Substitutions in a nanobody against SrrA

The target, the transcriptional regulatory protein SrrA or possibly one domain of it, had this sequence: MTVTAAGQVVSLTVREFEILALLMSNPQKVFTRAQLYEEVWGEEFFGDDNTVNVHVSNLRSKLNRACGTEYIKTVWGIGFKMNEL

The starting nanobody, numbered sequentially rather than by an antibody scheme, was: QVQLQESGGGLVQAGGSLRLSCAASGSTDTINIVGWYRQAPGKLRELVAAISSGGGTYYADSVKGRFTISRDNAKNTVYLQMNSLKAEDTAVYYCNALSLIDVKLYVYWGQGTQVTVSS

A model of the two together, with the target as the first chain:
């Protein structure tokens, strides 16, 4: 039986895209907020962690609406990873 | 564009095994993650297992040690081997693929295959 499902397209901001691409490339790695900031923004992280948290929160919302599940895991006290081990 | 074709569902006795297949066609080289989800009546859909293009895998706690996800790149097919099946595994199982291209996330779903585990 052939099943054709119409693809869903989720538009991401450049920063959301870069965060998700980084997490997907290393799905078993826990990225700290500093690592995400420095890799994605290309700047030294100065301890203002709200920027990364805001983008991850927006990305989570978009992923949840599209897939109905949490693809991004918060590792308390450390950072973020794909929900793939 | 990606199309997903699921197969392998059916009726099986508790303690038995089934192997689900998700064959992908189209732009399959763009797929970053393939996942298997399931949804039982009256319950939320849950991610059961996933495999990334780099080979990393994920399993929900409820299936660890019993289910194995694998990929055959030559056939563009992802398998879910389900062993030691329990009544609680009864659900519709959906294949899902994610492709991340040019600031867009493309999300593809199969139509689902029923797995029924009888006692």
């Amino acid at each position: 039986m052939t099943v054709t499902a119409a693809g869903q397209v989720v538009s991401l901001t450049v920063r959301e895209f870069e965060i998700l691409a980084l997490l997907m490339s290393n799905p078993q790695k826990v990225f700290t907020r500093a690592q995400l900031y420095e890799e994605v923004w290309g700047e030294e992280f100065f301890g203002d962690d709200n920027t990364v948290n805001v983008h991850v929160s927006n990305l989570r919302s978009k992923l949840n609406r599209a897939c109905g599940t949490e693809y991004i895991k918060t590792v308390w006290g450390i950072g973020f990873k794909m929900n793939e081990l | 564009q990606v199309q997903l074709q699921e197969s392998g569902g059916g009726l099986v006795q508790a303690g038995g095994s089934l192997r689900l297949s998700c064959a992908a066609s189209g732009s399959t080289d763009t797929i970053n993650i393939v996942g298997w989800y399931r949804q039982a009546p009256g319950k939320l859909r849950e991610l059961v297992a996933a495999i990334s293009s780099g080979g990393g895998t994920y399993y929900a706690d409820s299936v660890k040690g019993r289910f194995t996800i694998s990929r055959d790149n030559a056939k563009n097919t992802v398998y879910l081997q389900m062993n030691s099946l329990k009544a609680e595994d009864t659900a519709v199982y959906y294949c899902n693929a994610l492709s991340l291209i040019d600031v867009k996330l493309y999300v593809y779903w199969g139509q689902g295959t029923q797995v029924t585990v009888s006692s």

The nanobody's CDR3 ran along the target's Q8 to L12, pairing backbone to backbone, and covered a hydrophobic helical face at F17, L20, A21 and M24. CDR1, CDR2 and framework residues reached the target's M24, Y71 and C-terminal tail. Nothing was measured: all structures and binding effects were computed. Each step altered the baseline, the best design up to then.

The first step was L98I in CDR3, where leucine rested against the target's M24 and Y71. Checked in silico, it looked like a downgrade. No reliable pose emerged; branching nearer the backbone may have spoiled the fit.

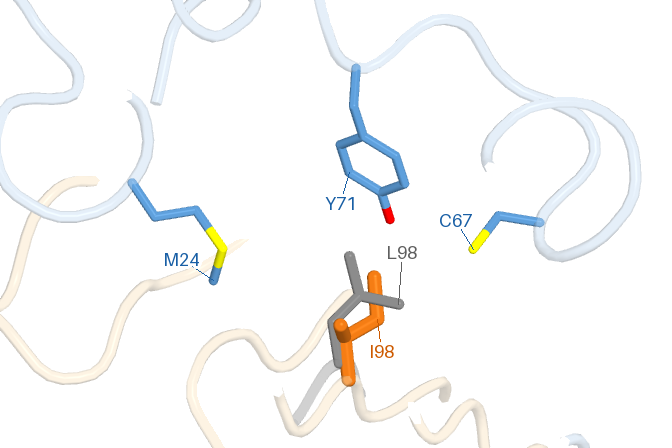
L98I near target M24, C67 and Y71, with the old side chain gray, the new one orange and target residues blue. These views use one predicted model apiece and draw its polar contacts as dashes; the text follows the consensus of the predictions, so the two can differ.

V107Q replaced a CDR3 valine that touched target C67 and made a backbone hydrogen bond with target Q8. Computed against the baseline, the outcome was negative for binding. The complex was uncertain, but glutamine may have been too long here.

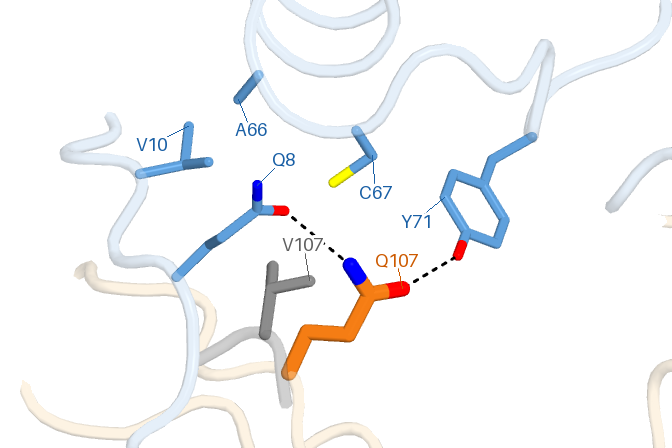
V107Q near target Q8, A66 and C67.

Next came T57I, L100V and L105Y together. T57 in CDR2 grazed the target's Q28, E84 and L85. In CDR3, L100 covered the helical face, while L105 paired with target V10 and touched target L20. The bottom line was poorer predicted binding, with no dependable pose and no way to apportion blame.

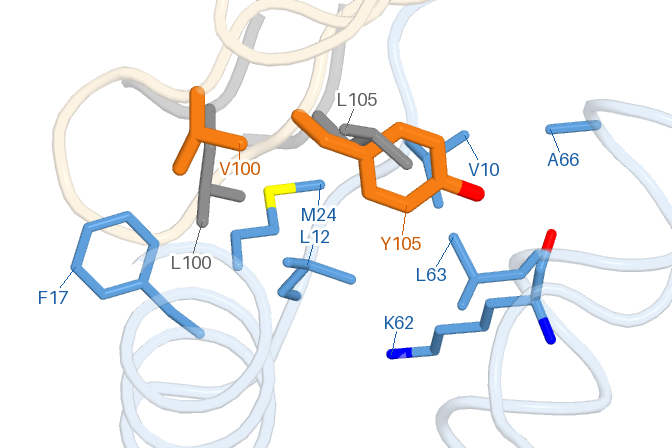
L105Y and L100V overlaid on the earlier pose, near target V10, F17 and M24.

T57N changed that same peripheral threonine alone. For binding, the variant was predicted to be about unchanged, and the baseline stayed. Its placement was uncertain, though a residue with so little contact plausibly mattered little.

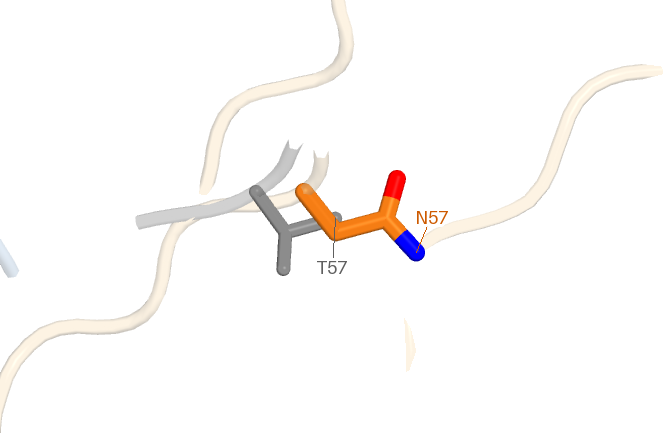
T57N, with no target residue close enough to draw.

L100M replaced the leucine lying on target F17, L20, A21 and M24. The in silico check suggested weaker binding. No convincing pose resulted; flexible methionine perhaps filled the patch less snugly than leucine.

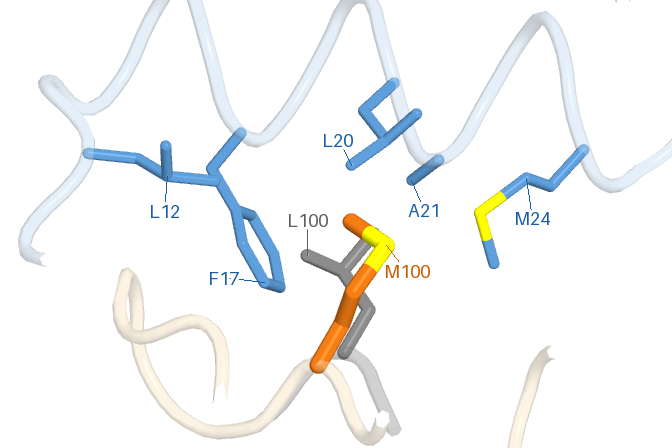
L100M near target F17, L20, A21 and M24.

The next step combined N32D, I33L and K104L. Both CDR1 residues had touched target M24, and K104 in CDR3 had leaned on target V9. The computed effect on binding was negative. Without a trustworthy complex, the cause remained open.

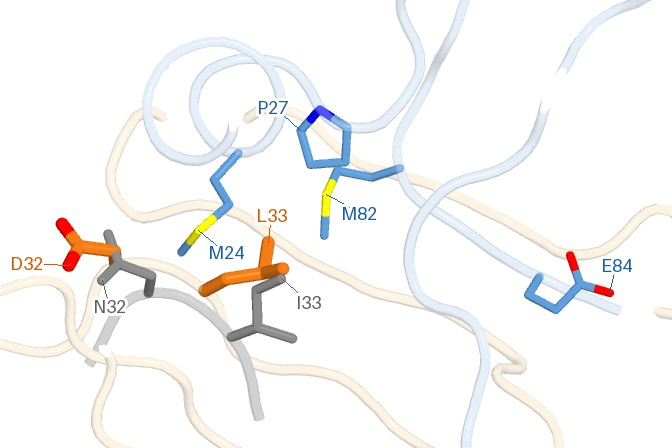
I33L and N32D near target M24, P27 and E84.

L105I altered the leucine that paired with target V10 and touched target L20. On balance, modelled binding was poorer. The pose was unresolved, but since the two residues are isomers, shape probably mattered beyond hydrophobicity.

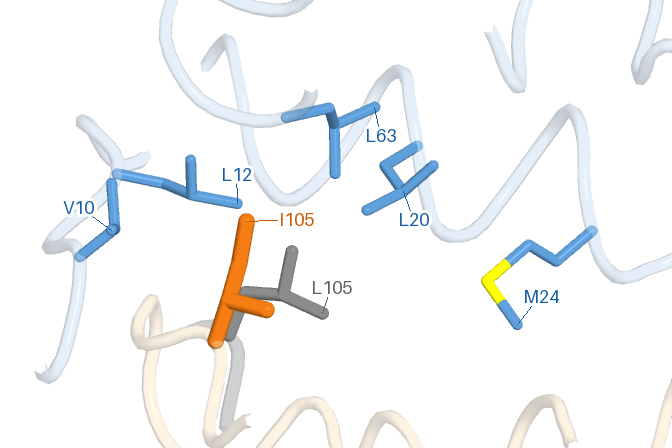
L105I near target V10, L12 and L20.

S52L, L100I and L105Q changed a CDR2 serine that brushed target P27 and the two leucines flanking target L20. The variant's predicted binding was impaired, and it could not be placed confidently. A polar glutamine among hydrophobic neighbors was one suspect, though not tested alone.

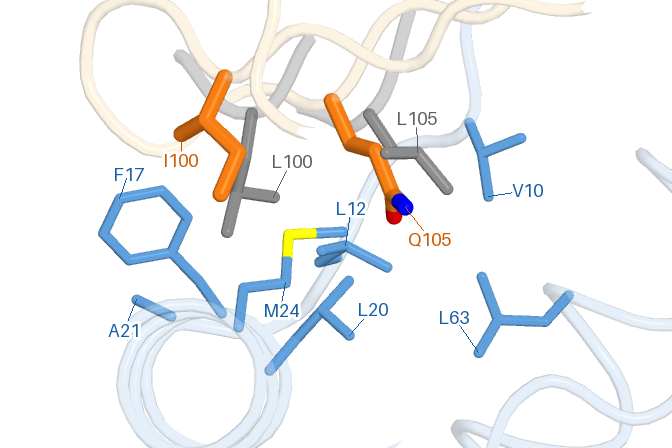
L105Q and L100I overlaid on the earlier pose, near target V10, F17 and L20.

L100V, V103Y and V107L followed, all in CDR3. L100 sat on the helical face, V103 paired with target L12 and touched target V14 and F17, and V107 met target Q8 and C67. In silico, the trio looked like a step down. No firm pose distinguished their effects, although every variant lacking L100 had fared worse.

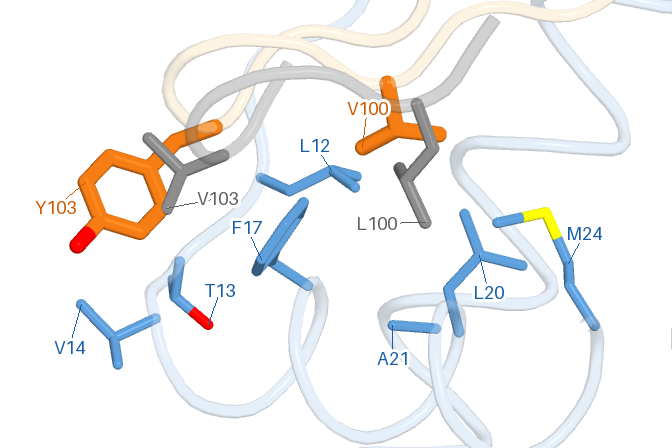
V103Y and L100V near target V14, F17 and M24.

S52R replaced the serine just within reach of target P27. Against the baseline, the computed result was unfavorable. The binding mode was unclear; arginine may have been too bulky there.

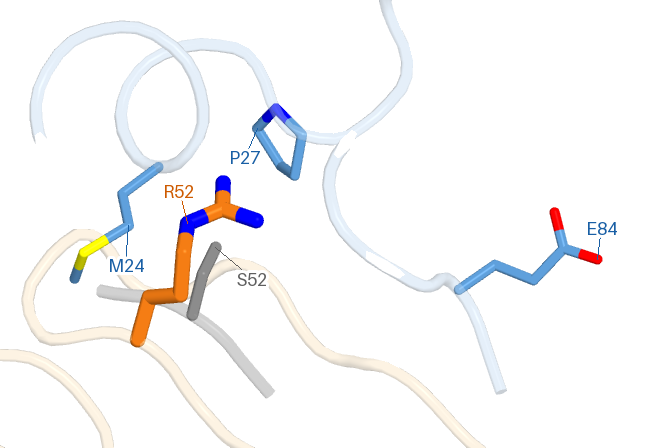
S52R near target M24, P27 and E84.

G56Q, Y58F and V107T came together. In CDR2, G56 skimmed target Q28 and Y58 lay against target N83 and E84, while V107 adjoined target Q8 and C67. The net prediction was poorer binding, with no reliable contacts to explain it.

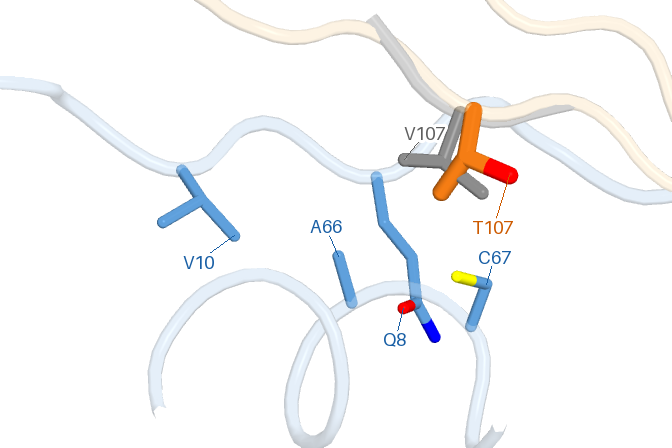
V107T near target Q8, A66 and C67.

V107S changed only that valine beside target Q8 and C67. Predicted binding was greatly improved, and this became the baseline. Serine kept the backbone bond to Q8, packed against target A66 and hydrogen-bonded to its backbone. The surrounding interface shifted too: nanobody Y37 and N96 lost their hydrogen bonds to target Y71, Y37 bonded to the backbone of target C67, and nanobody I33 and L47 gained contact with Y71. A small hydroxyl-bearing side chain probably allowed closer seating. Threonine also has a hydroxyl, but its extra methyl or its companion substitutions may have masked any benefit.

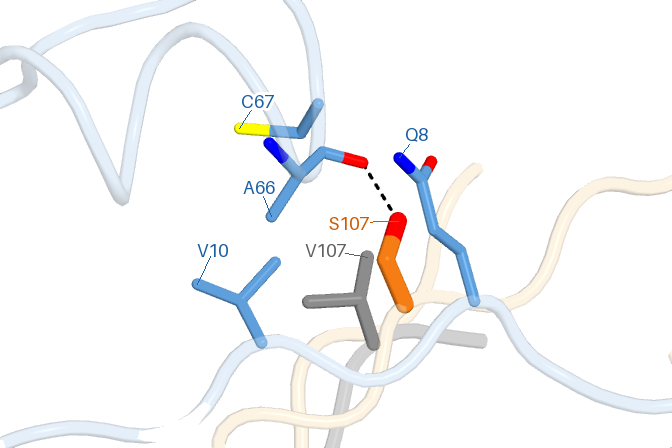
V107S near target Q8, A66 and C67.

L98Y replaced a leucine that now touched target C67 and Y71. Checked in silico, it looked like a major downgrade. No credible pose was found. Together with L98I, this suggested a space suited to leucine's size and shape.

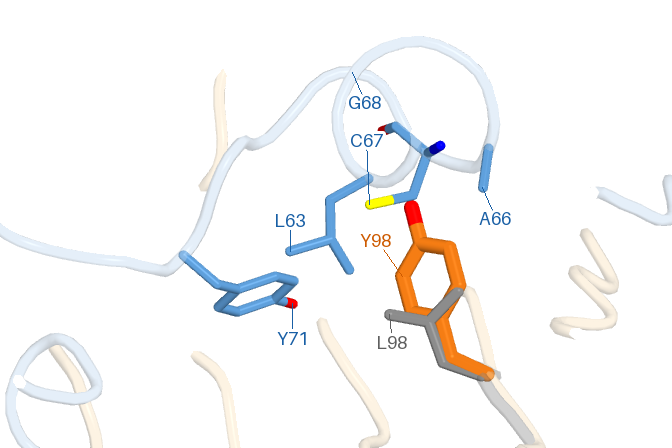
L98Y overlaid on the earlier pose, near target A66, C67 and Y71.

N32A, K104Y and S107G altered residues contacting target M24, V9, and Q8 and A66, respectively. The computed outcome was strongly negative for binding, and the pose doubtful. Glycine removed the serine hydroxyl and may have loosened the strand, but the other substitutions could also have contributed.

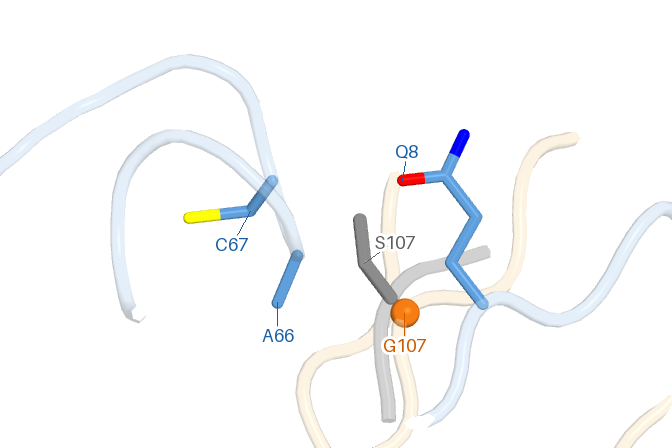
S107G near target Q8, A66 and C67.

Y58K replaced the CDR2 tyrosine, by then resting on target N83 and L85. The bottom line was improved predicted binding, so it was carried forward. Lysine packed against target E84 and L85 and formed a salt bridge with E84, while nanobody L47 lost contact with target Y71. Pairing a positive charge with the acidic tail likely explained the gain.

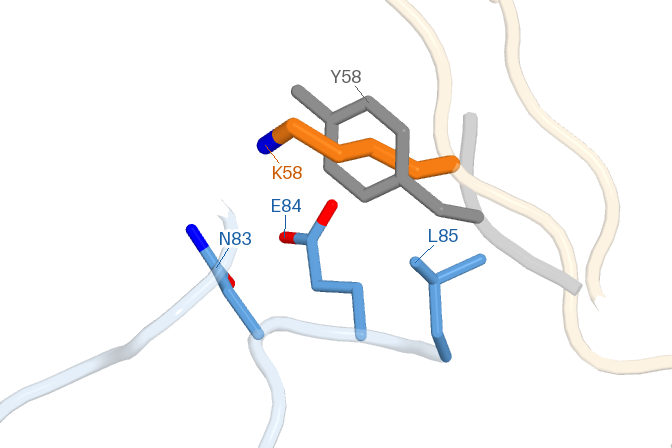
Y58K near target N83, E84 and L85.

V103Y, Y106V and Y108R changed CDR3 together. V103 had met target L12, V14 and F17, Y106 had touched target V9, and Y108 target G7. Modelled binding was improved, and all three entered the baseline. Y103 and V106 kept their predecessors' partners, whereas R108 only grazed G7. Nanobody L105 gained contacts with target L12 and K62, and L98 lost target C67. The strand may have settled better, but no single substitution could be credited, and V103Y had also appeared in a poorer combination.

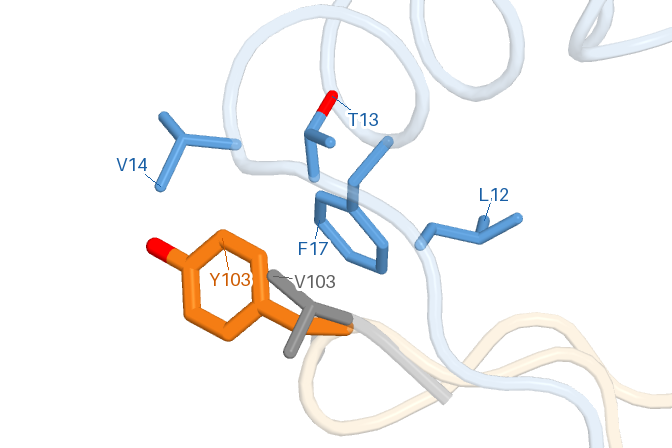
V103Y near target L12, V14 and F17.

K58Y, Y103G and S107E replaced the lysine bridging to target E84, the tyrosine on target V14 and F17, and the serine bonded to target Q8 and A66. In silico, this looked like a severe downgrade, with no dependable pose. Losing the salt bridge, the aromatic packing and the small hydroxyl could each have hurt.

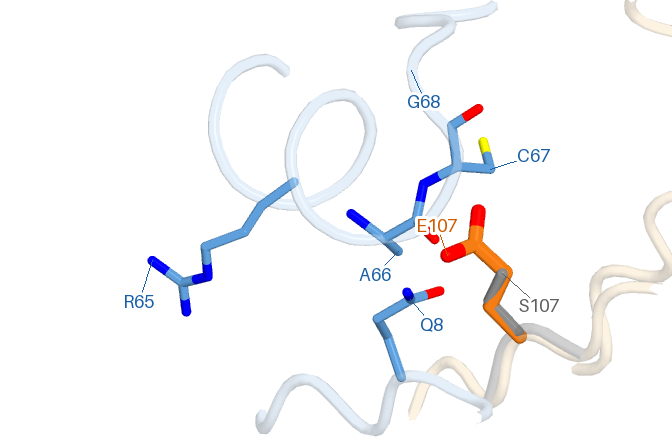
S107E overlaid on the earlier pose, near target Q8, A66 and C67.

The best design carried Y58K, V103Y, Y106V, V107S and Y108R. It was predicted to bind far better than the start, with a confidently modelled interface. Its sequence was: QVQLQESGGGLVQAGGSLRLSCAASGSTDTINIVGWYRQAPGKLRELVAAISSGGGTKYADSVKGRFTISRDNAKNTVYLQMNSLKAEDTAVYYCNALSLIDYKLVSRWGQGTQVTVSS

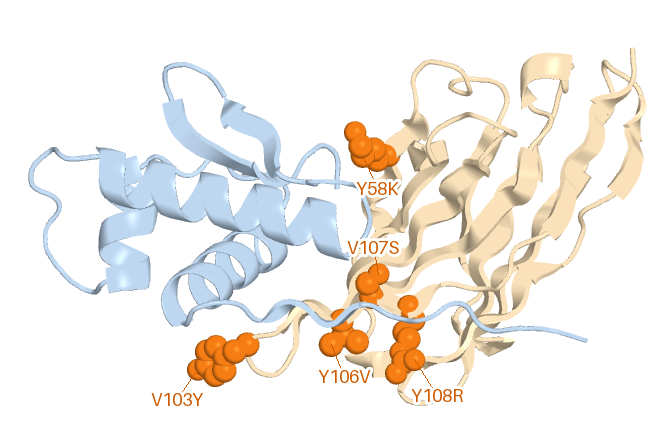
The final complex, with the target pale blue, the nanobody pale orange and side chains differing from the start as orange spheres.

For this target, the predictions favored a CDR3 strand whose positions 103, 105 and 107 paired with the backbone of target L12, V10 and Q8. They favored leucine at nanobody position 98 against target Y71, at 100 on the F17 to M24 helical face, and at 105 against target L12, K62, L63 and A66. Serine at nanobody position 107, bonding to target A66, gave the largest predicted gain, and lysine at 58 suited target E84. Tyrosine at 103 over target V14 and F17 was favored only in company with V106 and R108.

The predictions argued against replacing any of the three leucines, even conservatively, and against glutamine at nanobody position 107 or arginine at 52. Most other substitutions were seen only in combination, and the poorer variants lacked reliable poses, so the structural reasons for avoiding them remained inferences.